A binder for this MarR family transcriptional regulator from Priestia faces a surface of mixed chemistry. Aromatic and aliphatic side chains lie among arginines and acids, so it must cover greasy groups without stranding charges away from water. The structures and binding effects described here were all computed, and only experiment could confirm them.

Target sequence: MNDESKDWRRHLSQKESLICFRLSLDMMKEERINLTEKEMMEVCGYKHMKSFKNHLSKLIEKGIIVIKKDEDYVDKPYCFDPDYVEYNEVGPRMYFRPLRNLQYTT

Starting nanobody sequence: QVQLQESGGGLVQAGGSLRLSCAGSGRSISSLVVAWFRQAPGKEREFVSSIDGEENVAVYRDSVKGRFTIARDNAANAVYLQMNSLKPEDTAVYYCAAFNLTIWDSYWGQGTQVTVSS

In silico complex, binder last:
Amino acid sequence: MNDESKDWRRHLSQKESLICFRLSLDMMKEERINLTEKEMMEVCGYKHMKSFKNHLSKLIEKGIIVIKKDEDYVDKPYCFDPDYVEYNEVGPRMYFRPLRNLQYTT
Amino acid sequence: QVQLQESGGGLVQAGGSLRLSCAGSGRSISSLVVAWFRQAPGKEREFVSSIDGEENVAVYRDSVKGRFTIARDNAANAVYLQMNSLKPEDTAVYYCAAFNLTIWDSYWGQGTQVTVSS
């Protein structure tokens, strides 16, 4: 059974889903999260980096958040993978399609 | 499954205050993330503030931080946006939205006009 590959949202904890939602509000082009790691912790409502990093690491393991080096964004290395969360220049909004069933190119 | 109705918009002088309401009907919004967005003429819709349903953590766009306050009233099945120290650049249609993050679905109101005159 491949439920993980069909609907990634059903495999997130409620806290992971909230983290994705809150971080997506500060997403910029190429799905970069326009926040430092400390700012990410703060907008997600965490007081301790270790607790935040435990949840963040699970999102990275799942491939929803990736680390991409960019010399213009040295202190903001985190991006969403567009297979799961996509930037739209119209503004921040929730992305509510099953990613593995989408008709667009990754 | 849930319907949202915004109210409380209007015309106000710069420096004034308004309180926007987002009332849910059909089902409870107490467990949903509720957010306010705004759209000025000729501009793109932008995030203003949100409050989650689990821990009631509020998030604000930097330009409204310290001036706007979001609060949830579960007894009224509503969320409020208190807007103080209003500026002409706050002029926009304000939209309330609720998000079910389990199924990643959203519900939107029709909007309420806020006009801030100088």
């Amino acid at each position: 059974m491949n439920d993980e590959s069909k609907d990634w949202r059903r495999h997130l904890s409620q806290k992971e889903s909230l983290i994705c939602f809150r971080l997506s509000l500060d997403m910029m082009k190429e799905e970069r999260i326009n926040l430092t790691e400390k700012e990410m912790m703060e907008v997600c409502g965490y007081k301790h980096m270790k607790s935040f990093k435990n949840h963040l690491s699970k999102l990275i393991e799942k491939g929803i958040i990736v680390i991409k080096k960019d010399e213009d964004y040295v202190d903001k290395p985190y991006c969403f993978d567009p297979d799961y969360v996509e930037y739209n220049e119209v503004g921040p909004r929730m992305y509510f399609r099953p990613l593995r069933n989408l008709q667009y190119t990754t | 499954q849930v319907q949202l109705q915004e109210s409380g918009g209007g015309l106000v002088q710069a420096g004034g205050s308004l309180r926007l309401s987002c009332a849910g009907s059909g089902r409870s919004i107490s467990s949903l993330v509720v957010a306010w967005f705004r759209q000025a003429p000729g501009k793109e819709r932008e995030f203003v503030s949100s409050i989650d349903g689990e821990e009631n953590v509020a998030v604000y766009r930097d330009s409204v931080k310290g001036r706007f306050t979001i609060a949830r009233d579960n007894a009224a099945n509503a969320v409020y946006l208190q807007m103080n120290s209003l500026k002409p650049e706050d002029t926009a249609v304000y939209y309330c939205a609720a998000f079910n993050l389990t199924i990643w679905d959203s519900y939107w109101g029709q909007g309420t006009q806020v006009t801030v005159s100088s």

Residues are numbered sequentially along each chain, without an antibody numbering scheme. Every mutation was made in the nanobody, and each mutant was compared with the baseline, the best design up to that point. The starting nanobody could not be placed on the target with confidence.

## Mutant 1: position 101

Our model suggested that changing leucine 101 to phenylalanine, in CDR3, hindered recognition of the target. Neither version had a reliable binding mode, so no contact could explain the cost of the larger, flatter side chain.

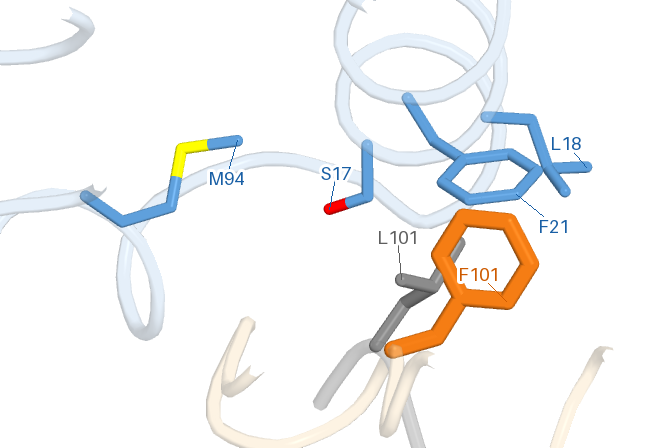
Leucine 101 to phenylalanine near target Leu18 and Phe21, with the old side chain gray, the new one orange and target residues blue. These views use one predicted model apiece and draw its polar contacts as dashes; some don't hold up in repeat predictions, and the text doesn't count them.

## Mutant 2: position 59

Valine 59 to isoleucine, in CDR2, seemed inconsequential for predicted binding. It added one carbon to an already branched, hydrophobic side chain. The complex remained ill-defined, and Val59 stayed.

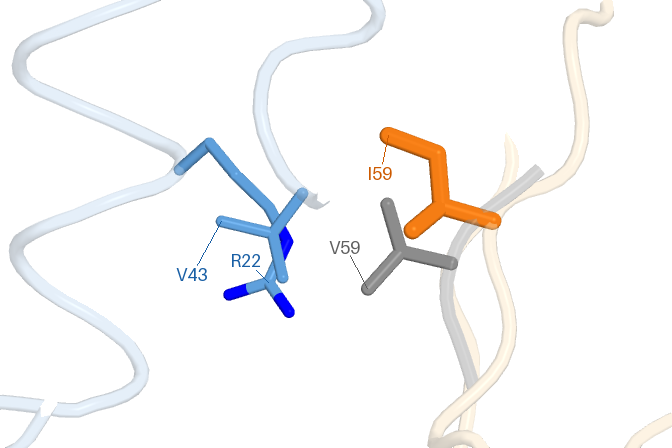
Valine 59 to isoleucine, with target Arg22 and Val43.

## Mutant 3: position 57

With valine 57 changed to proline, the modelled interaction was about the same. Proline restricts the backbone and removes an amide hydrogen, but imposing this on CDR2 did not settle the nanobody's placement. The baseline stood.

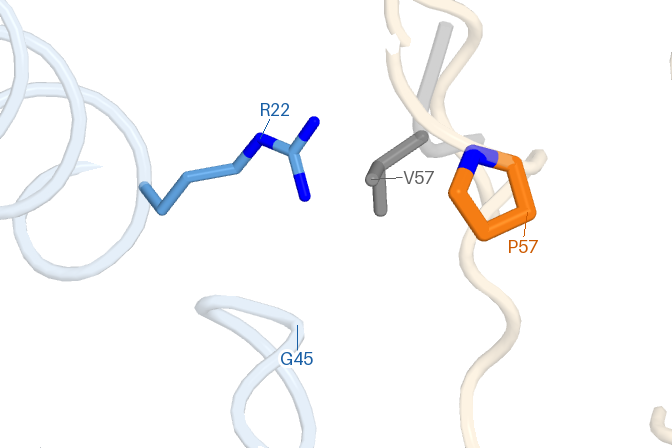
Valine 57 to proline, with target Arg22 and Gly45.

## Mutant 4: positions 50, 105 and 106

In silico, combining serine 50 to arginine, aspartate 105 to phenylalanine and serine 106 to arginine lowered affinity. These CDR2 and CDR3 mutations added bulk and positive charge, perhaps a poor match for a site bearing its own arginines. Without a trustworthy complex, none could be singled out.

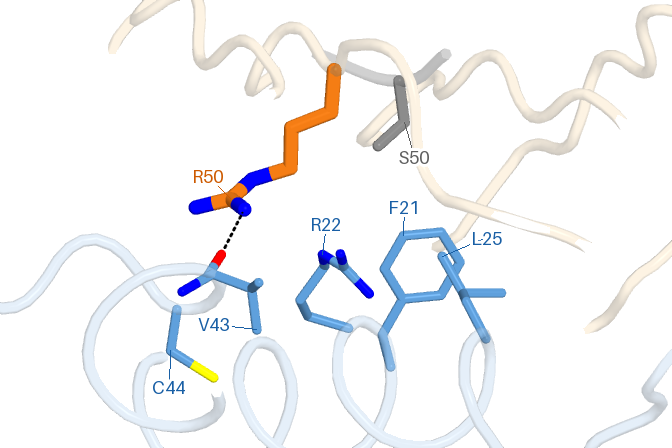
Serine 50 to arginine, with target Phe21, Arg22 and Leu25.

## Mutant 5: position 106

For serine 106 to glycine alone, predicted affinity stayed level. Removing the side chain should loosen this end of CDR3, but the binding mode remained uncertain and the mutation was not kept.

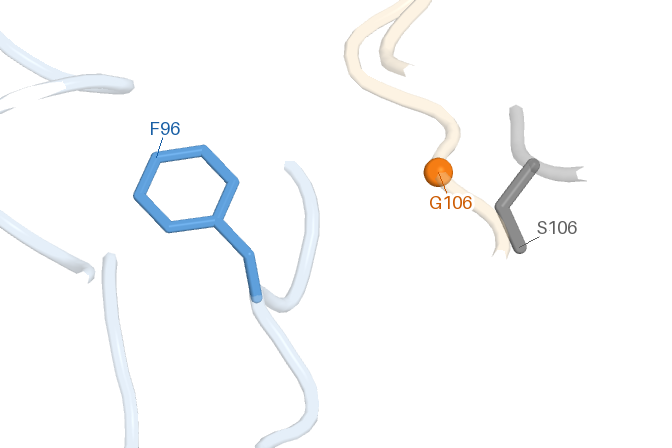
Serine 106 to glycine, with target Phe96.

## Mutant 6: positions 33, 55 and 106

With valine 33 to leucine, glutamate 55 to isoleucine and serine 106 to glycine together, computed affinity declined. There were again no dependable contacts to read. Since Gly106 alone had been neutral, suspicion fell on the longer side chain in CDR1 or the lost acid in CDR2.

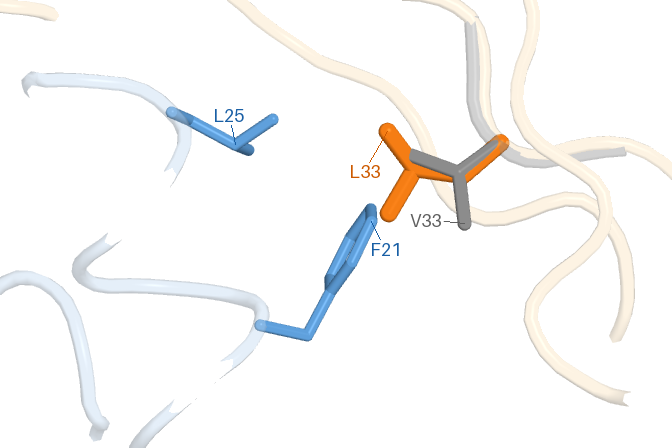
Valine 33 to leucine, with target Phe21 and Leu25 and the old binder laid onto the new pose.

## Mutant 7: position 103

The model suggested that isoleucine 103 to threonine, in CDR3, enhanced recognition. A defined complex emerged, with Thr103 just grazing target Arg9 and Arg10. Threonine keeps isoleucine's branching but is smaller and polar, which may suit a wet edge beside arginines, although such light contact hardly explained the gain. This became the baseline.

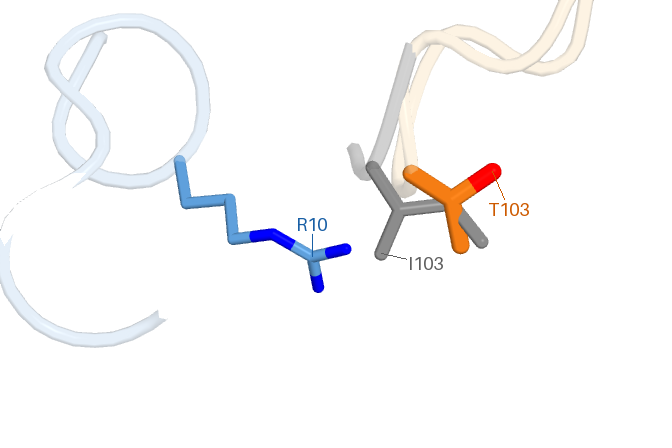
Isoleucine 103 to threonine, with target Arg10.

## Mutant 8: position 103

Threonine 103 to glutamate appeared unfavorable to predicted binding. An acid might have paired with target Arg9 or Arg10, which threonine had brushed, but the model instead lost confidence in the complex. Of the residues tried here, only the compact polar one suited the loop.

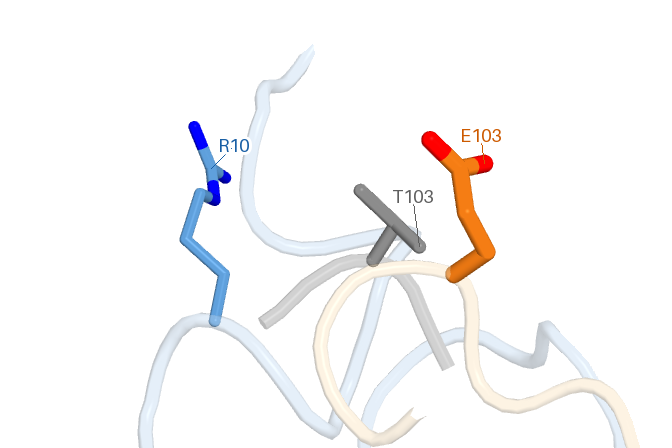
Threonine 103 to glutamate, with target Arg10.

## Mutant 9: position 104

Changing tryptophan 104 to tyrosine weakened the modelled interaction. This CDR3 indole had rested against target Arg9, Ser17 and Phe96, whereas the mutant had no settled placement. Aromaticity alone was evidently insufficient, and tyrosine's shape or polar tip may have fitted poorly.

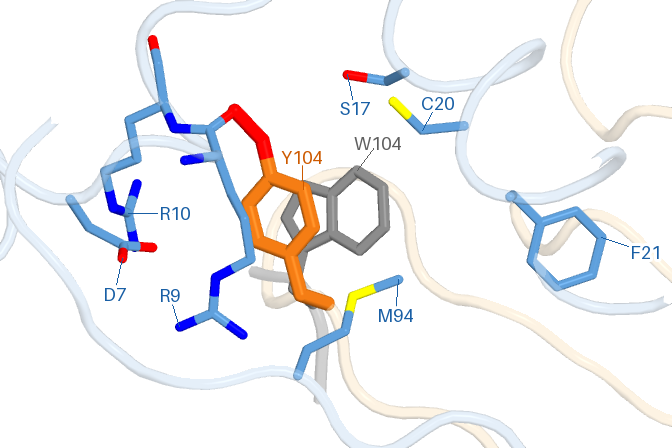
Tryptophan 104 to tyrosine, with target Arg9, Arg10, Ser17 and Phe21.

## Mutant 10: position 101

Leucine 101 to phenylalanine, now in the Thr103 baseline, was expected to lower affinity. Leucine had nestled against target Leu18 and Phe21, and with the ring in its place the complex became uncertain. Having lost in both backgrounds, phenylalanine was probably too bulky or rigid here.

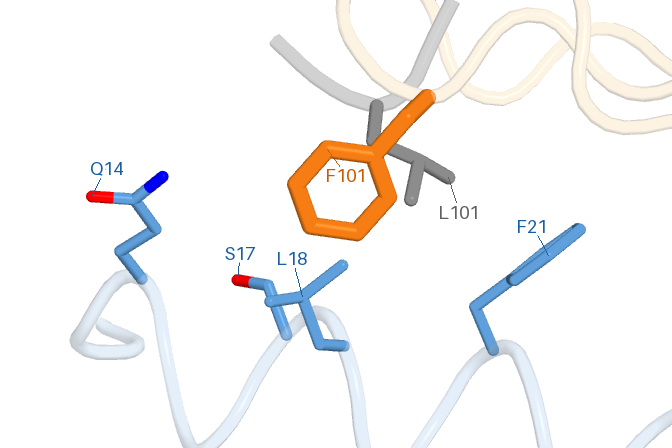
Leucine 101 to phenylalanine, with target Gln14, Ser17, Leu18 and Phe21.

## Mutant 11: position 99

For phenylalanine 99 to lysine, in CDR3, predicted affinity fell. The ring had lain against target Phe21, and the lysine mutant could not be placed reliably. It gave up an aromatic contact and may also have brought positive charge too near target Arg9.

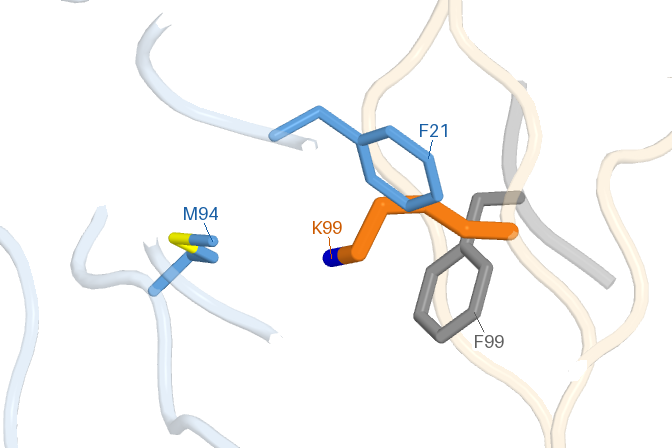
Phenylalanine 99 to lysine, with target Phe21 and Met94.

## Mutant 12: positions 57, 99 and 102

With valine 57 to alanine, phenylalanine 99 to aspartate and threonine 102 to valine, computed affinity improved. Asp99 still touched target Phe21 and formed a salt bridge with target Arg9. Positions 57 and 102 gave up glancing contacts with target Arg22 and Arg10, respectively.

The nanobody also shifted, bringing its Val33, Ala35 and Glu44 against target Leu18, Phe21 and Met28, in that order, while its Leu101 left Phe21. The salt bridge was a plausible contributor, but this comparison could not apportion credit. All three mutations were carried forward.

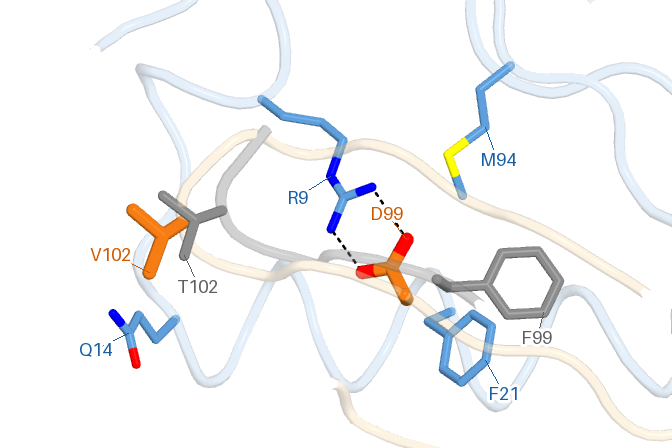
Phenylalanine 99 to aspartate and threonine 102 to valine, with target Arg9, Gln14 and Phe21.

## Mutant 13: position 99

Our model suggested that returning aspartate 99 to phenylalanine severely hindered recognition. The ring touched target Phe21, but the salt bridge to Arg9 disappeared and the nanobody moved. Its Leu101 regained Phe21, while its Val33 and Ala35 lost their hydrophobic contacts and its Phe47 lost a backbone hydrogen bond to target Asp26. In this background Asp99 mattered, apparently by holding the wider interface in register, and it stayed.

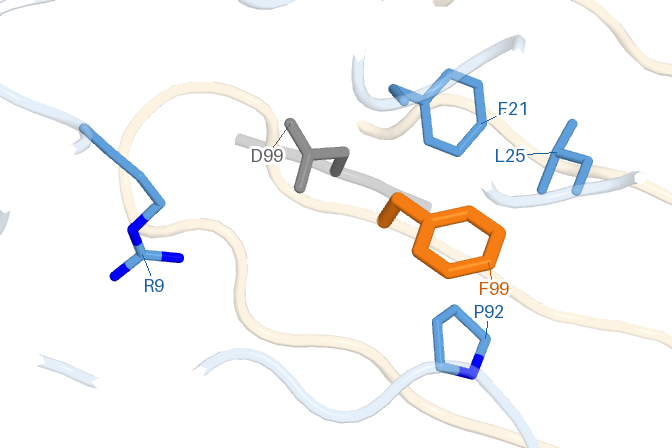
Aspartate 99 to phenylalanine, with target Arg9, Phe21 and Leu25.

## Mutant 14: positions 102 and 104

Valine 102 to serine with tryptophan 104 to leucine seemed favorable to predicted binding. Val102 had made no lasting contact, whereas Ser102 formed a backbone hydrogen bond with target Arg10. Trp104 had leaned on target Arg9; leucine kept that contact, reached Arg10 and added a backbone hydrogen bond to Arg9.

Leucine can lie along the hydrocarbon stems of arginines, and its smaller size may have let the loop approach more closely. The pair entered the baseline, their separate contributions unknown.

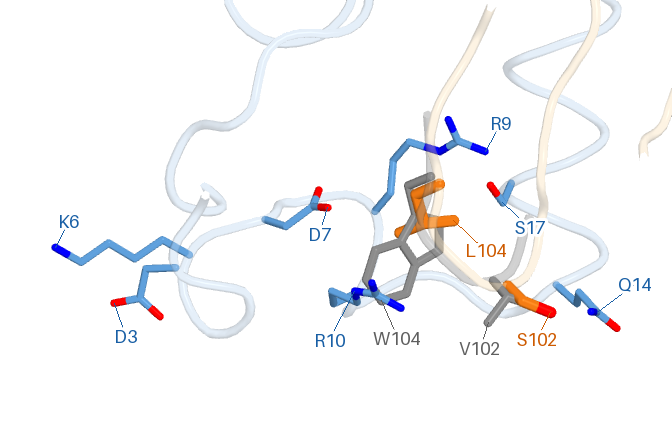
Tryptophan 104 to leucine and valine 102 to serine, with target Arg9, Arg10 and Gln14.

## Mutant 15: position 102

With serine 102 changed to threonine, the modelled interaction was preserved. Both residues made the backbone hydrogen bond to target Arg10, so the extra methyl group apparently mattered little. Ser102 was retained.

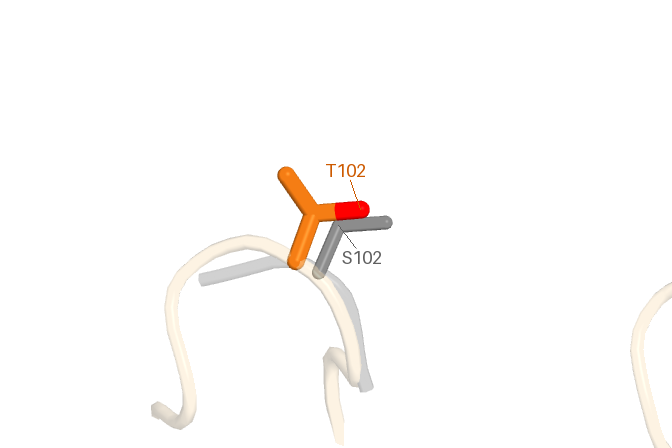
Serine 102 to threonine, with no target residue near enough to be drawn.

## Mutant 16: position 33

In silico, valine 33 to glycine lowered affinity sharply. This CDR1 valine had fitted against target Leu18 and Phe21, and without it no credible complex formed. Glycine probably left a gap over that hydrophobic patch and may also have slackened the backbone.

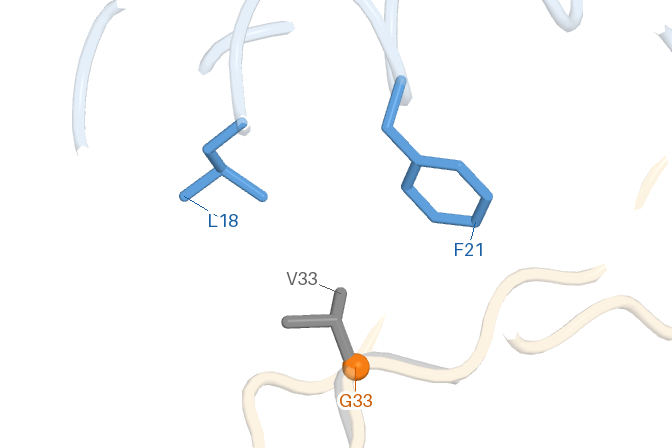
Valine 33 to glycine, with target Leu18 and Phe21 and the mutant laid onto the earlier design's pose.

## Mutant 17: position 99

For aspartate 99 to phenylalanine, now alongside Ser102 and Leu104, predicted affinity rose. In this baseline Asp99 touched target Phe21 but no longer bridged to Arg9. The ring reached further, contacting target Ser17, Phe21 and Phe96. In the framework, Phe37 gained contact with target Pro92, and Arg45 with Pro92 and Met94. Against that, nanobody Arg45 lost a hydrogen bond to the backbone of target Glu89, Leu101 left target Ser17, and Leu104 lost its backbone bond to target Arg9.

The same mutation had been very costly in mutant 13. The likely difference was that the acid now had no partner, while the remodelled loop let a ring fill the aromatic patch. Phe99 was carried forward.

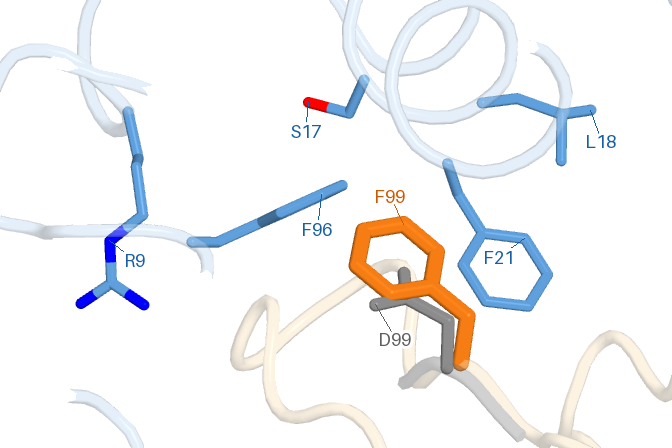
Aspartate 99 to phenylalanine, with target Arg9, Ser17, Phe21 and Phe96.

## Mutant 18: positions 50, 99 and 107

With serine 50 to alanine, phenylalanine 99 to serine and tyrosine 107 to phenylalanine, computed affinity declined steeply. The binding mode became unreliable. Alanine could not reproduce Ser50's hydrogen bond to target Arg22, nor could serine cover target Ser17, Phe21 and Phe96 as the ring had. Tyr107 had made no persistent contact, so the other two were likelier causes, though none was isolated.

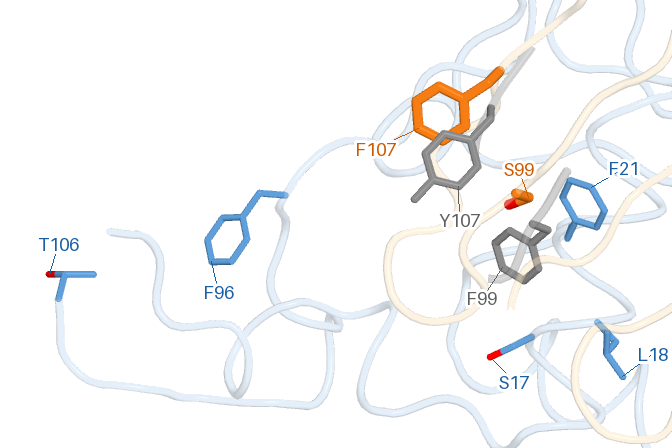
Phenylalanine 99 to serine and tyrosine 107 to phenylalanine, with target Ser17, Phe21 and Phe96.

## Mutant 19: position 98

The model suggested that alanine 98 to isoleucine greatly hindered recognition. Alanine, at the base of CDR3, had only skimmed target Phe21, and with isoleucine the complex lost definition. A large branched side chain probably crowded this spot or displaced the loop.

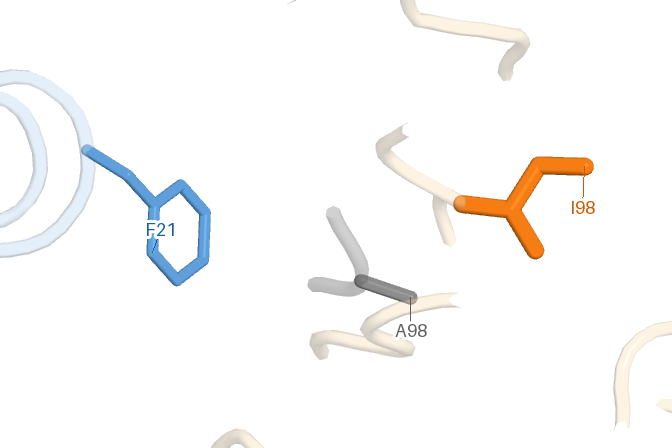
Alanine 98 to isoleucine, with target Phe21.

## What the target wants

The best design was mutant 17, with a confidently modelled interface and predicted binding far better than at the start. It carried valine 57 to alanine, threonine 102 to serine, isoleucine 103 to threonine and tryptophan 104 to leucine.

Final nanobody sequence: QVQLQESGGGLVQAGGSLRLSCAGSGRSISSLVVAWFRQAPGKEREFVSSIDGEENAAVYRDSVKGRFTIARDNAANAVYLQMNSLKPEDTAVYYCAAFNLSTLDSYWGQGTQVTVSS

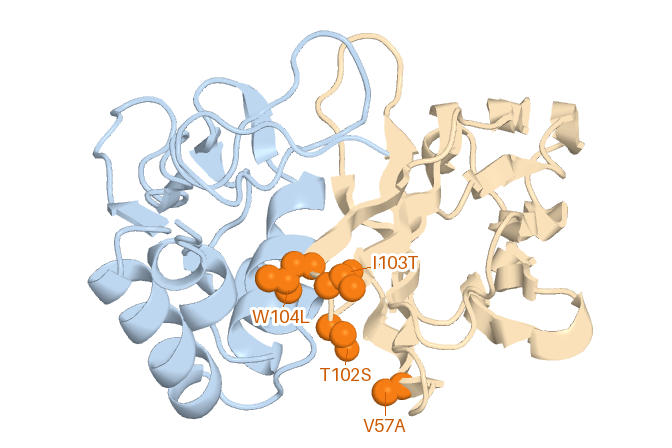
The whole final complex, with the target pale blue, the nanobody pale orange and side chains that differ from the start as orange spheres.

The predictions favored a close hydrophobic fit around target Leu18 and Phe21, supplied by nanobody Val33, Ala35, Ala97, Phe99 and Leu101. Position 99 depended on its neighbors: aspartate was preferred while it paired with target Arg9, and phenylalanine once it could span target Phe21 and Phe96. Near target Arg9 and Arg10, the favored loop had a small hydroxyl-bearing residue at 102, threonine at 103 and leucine at 104.

Much of the remaining interface was never mutated, so its support came from modelled contacts alone. Nanobody Phe37, Arg45, Phe47, Tyr95 and Trp108 together covered target Leu25 and the loop around Pro92 and Met94. Nanobody Asp52 joined Ser50 in holding target Arg22, and Arg61 paired with target Asp26. Nanobody Asp62 sat close to target Glu42, a possible repulsion left untested.

The predictions argued against extra bulk at nanobody positions 98 and 101, glycine at 33, lysine at 99, isoleucine or glutamate at 103 and tyrosine at 104. They favored covering the hydrophobic center without crowding it, and placing a charge there only when it had a partner.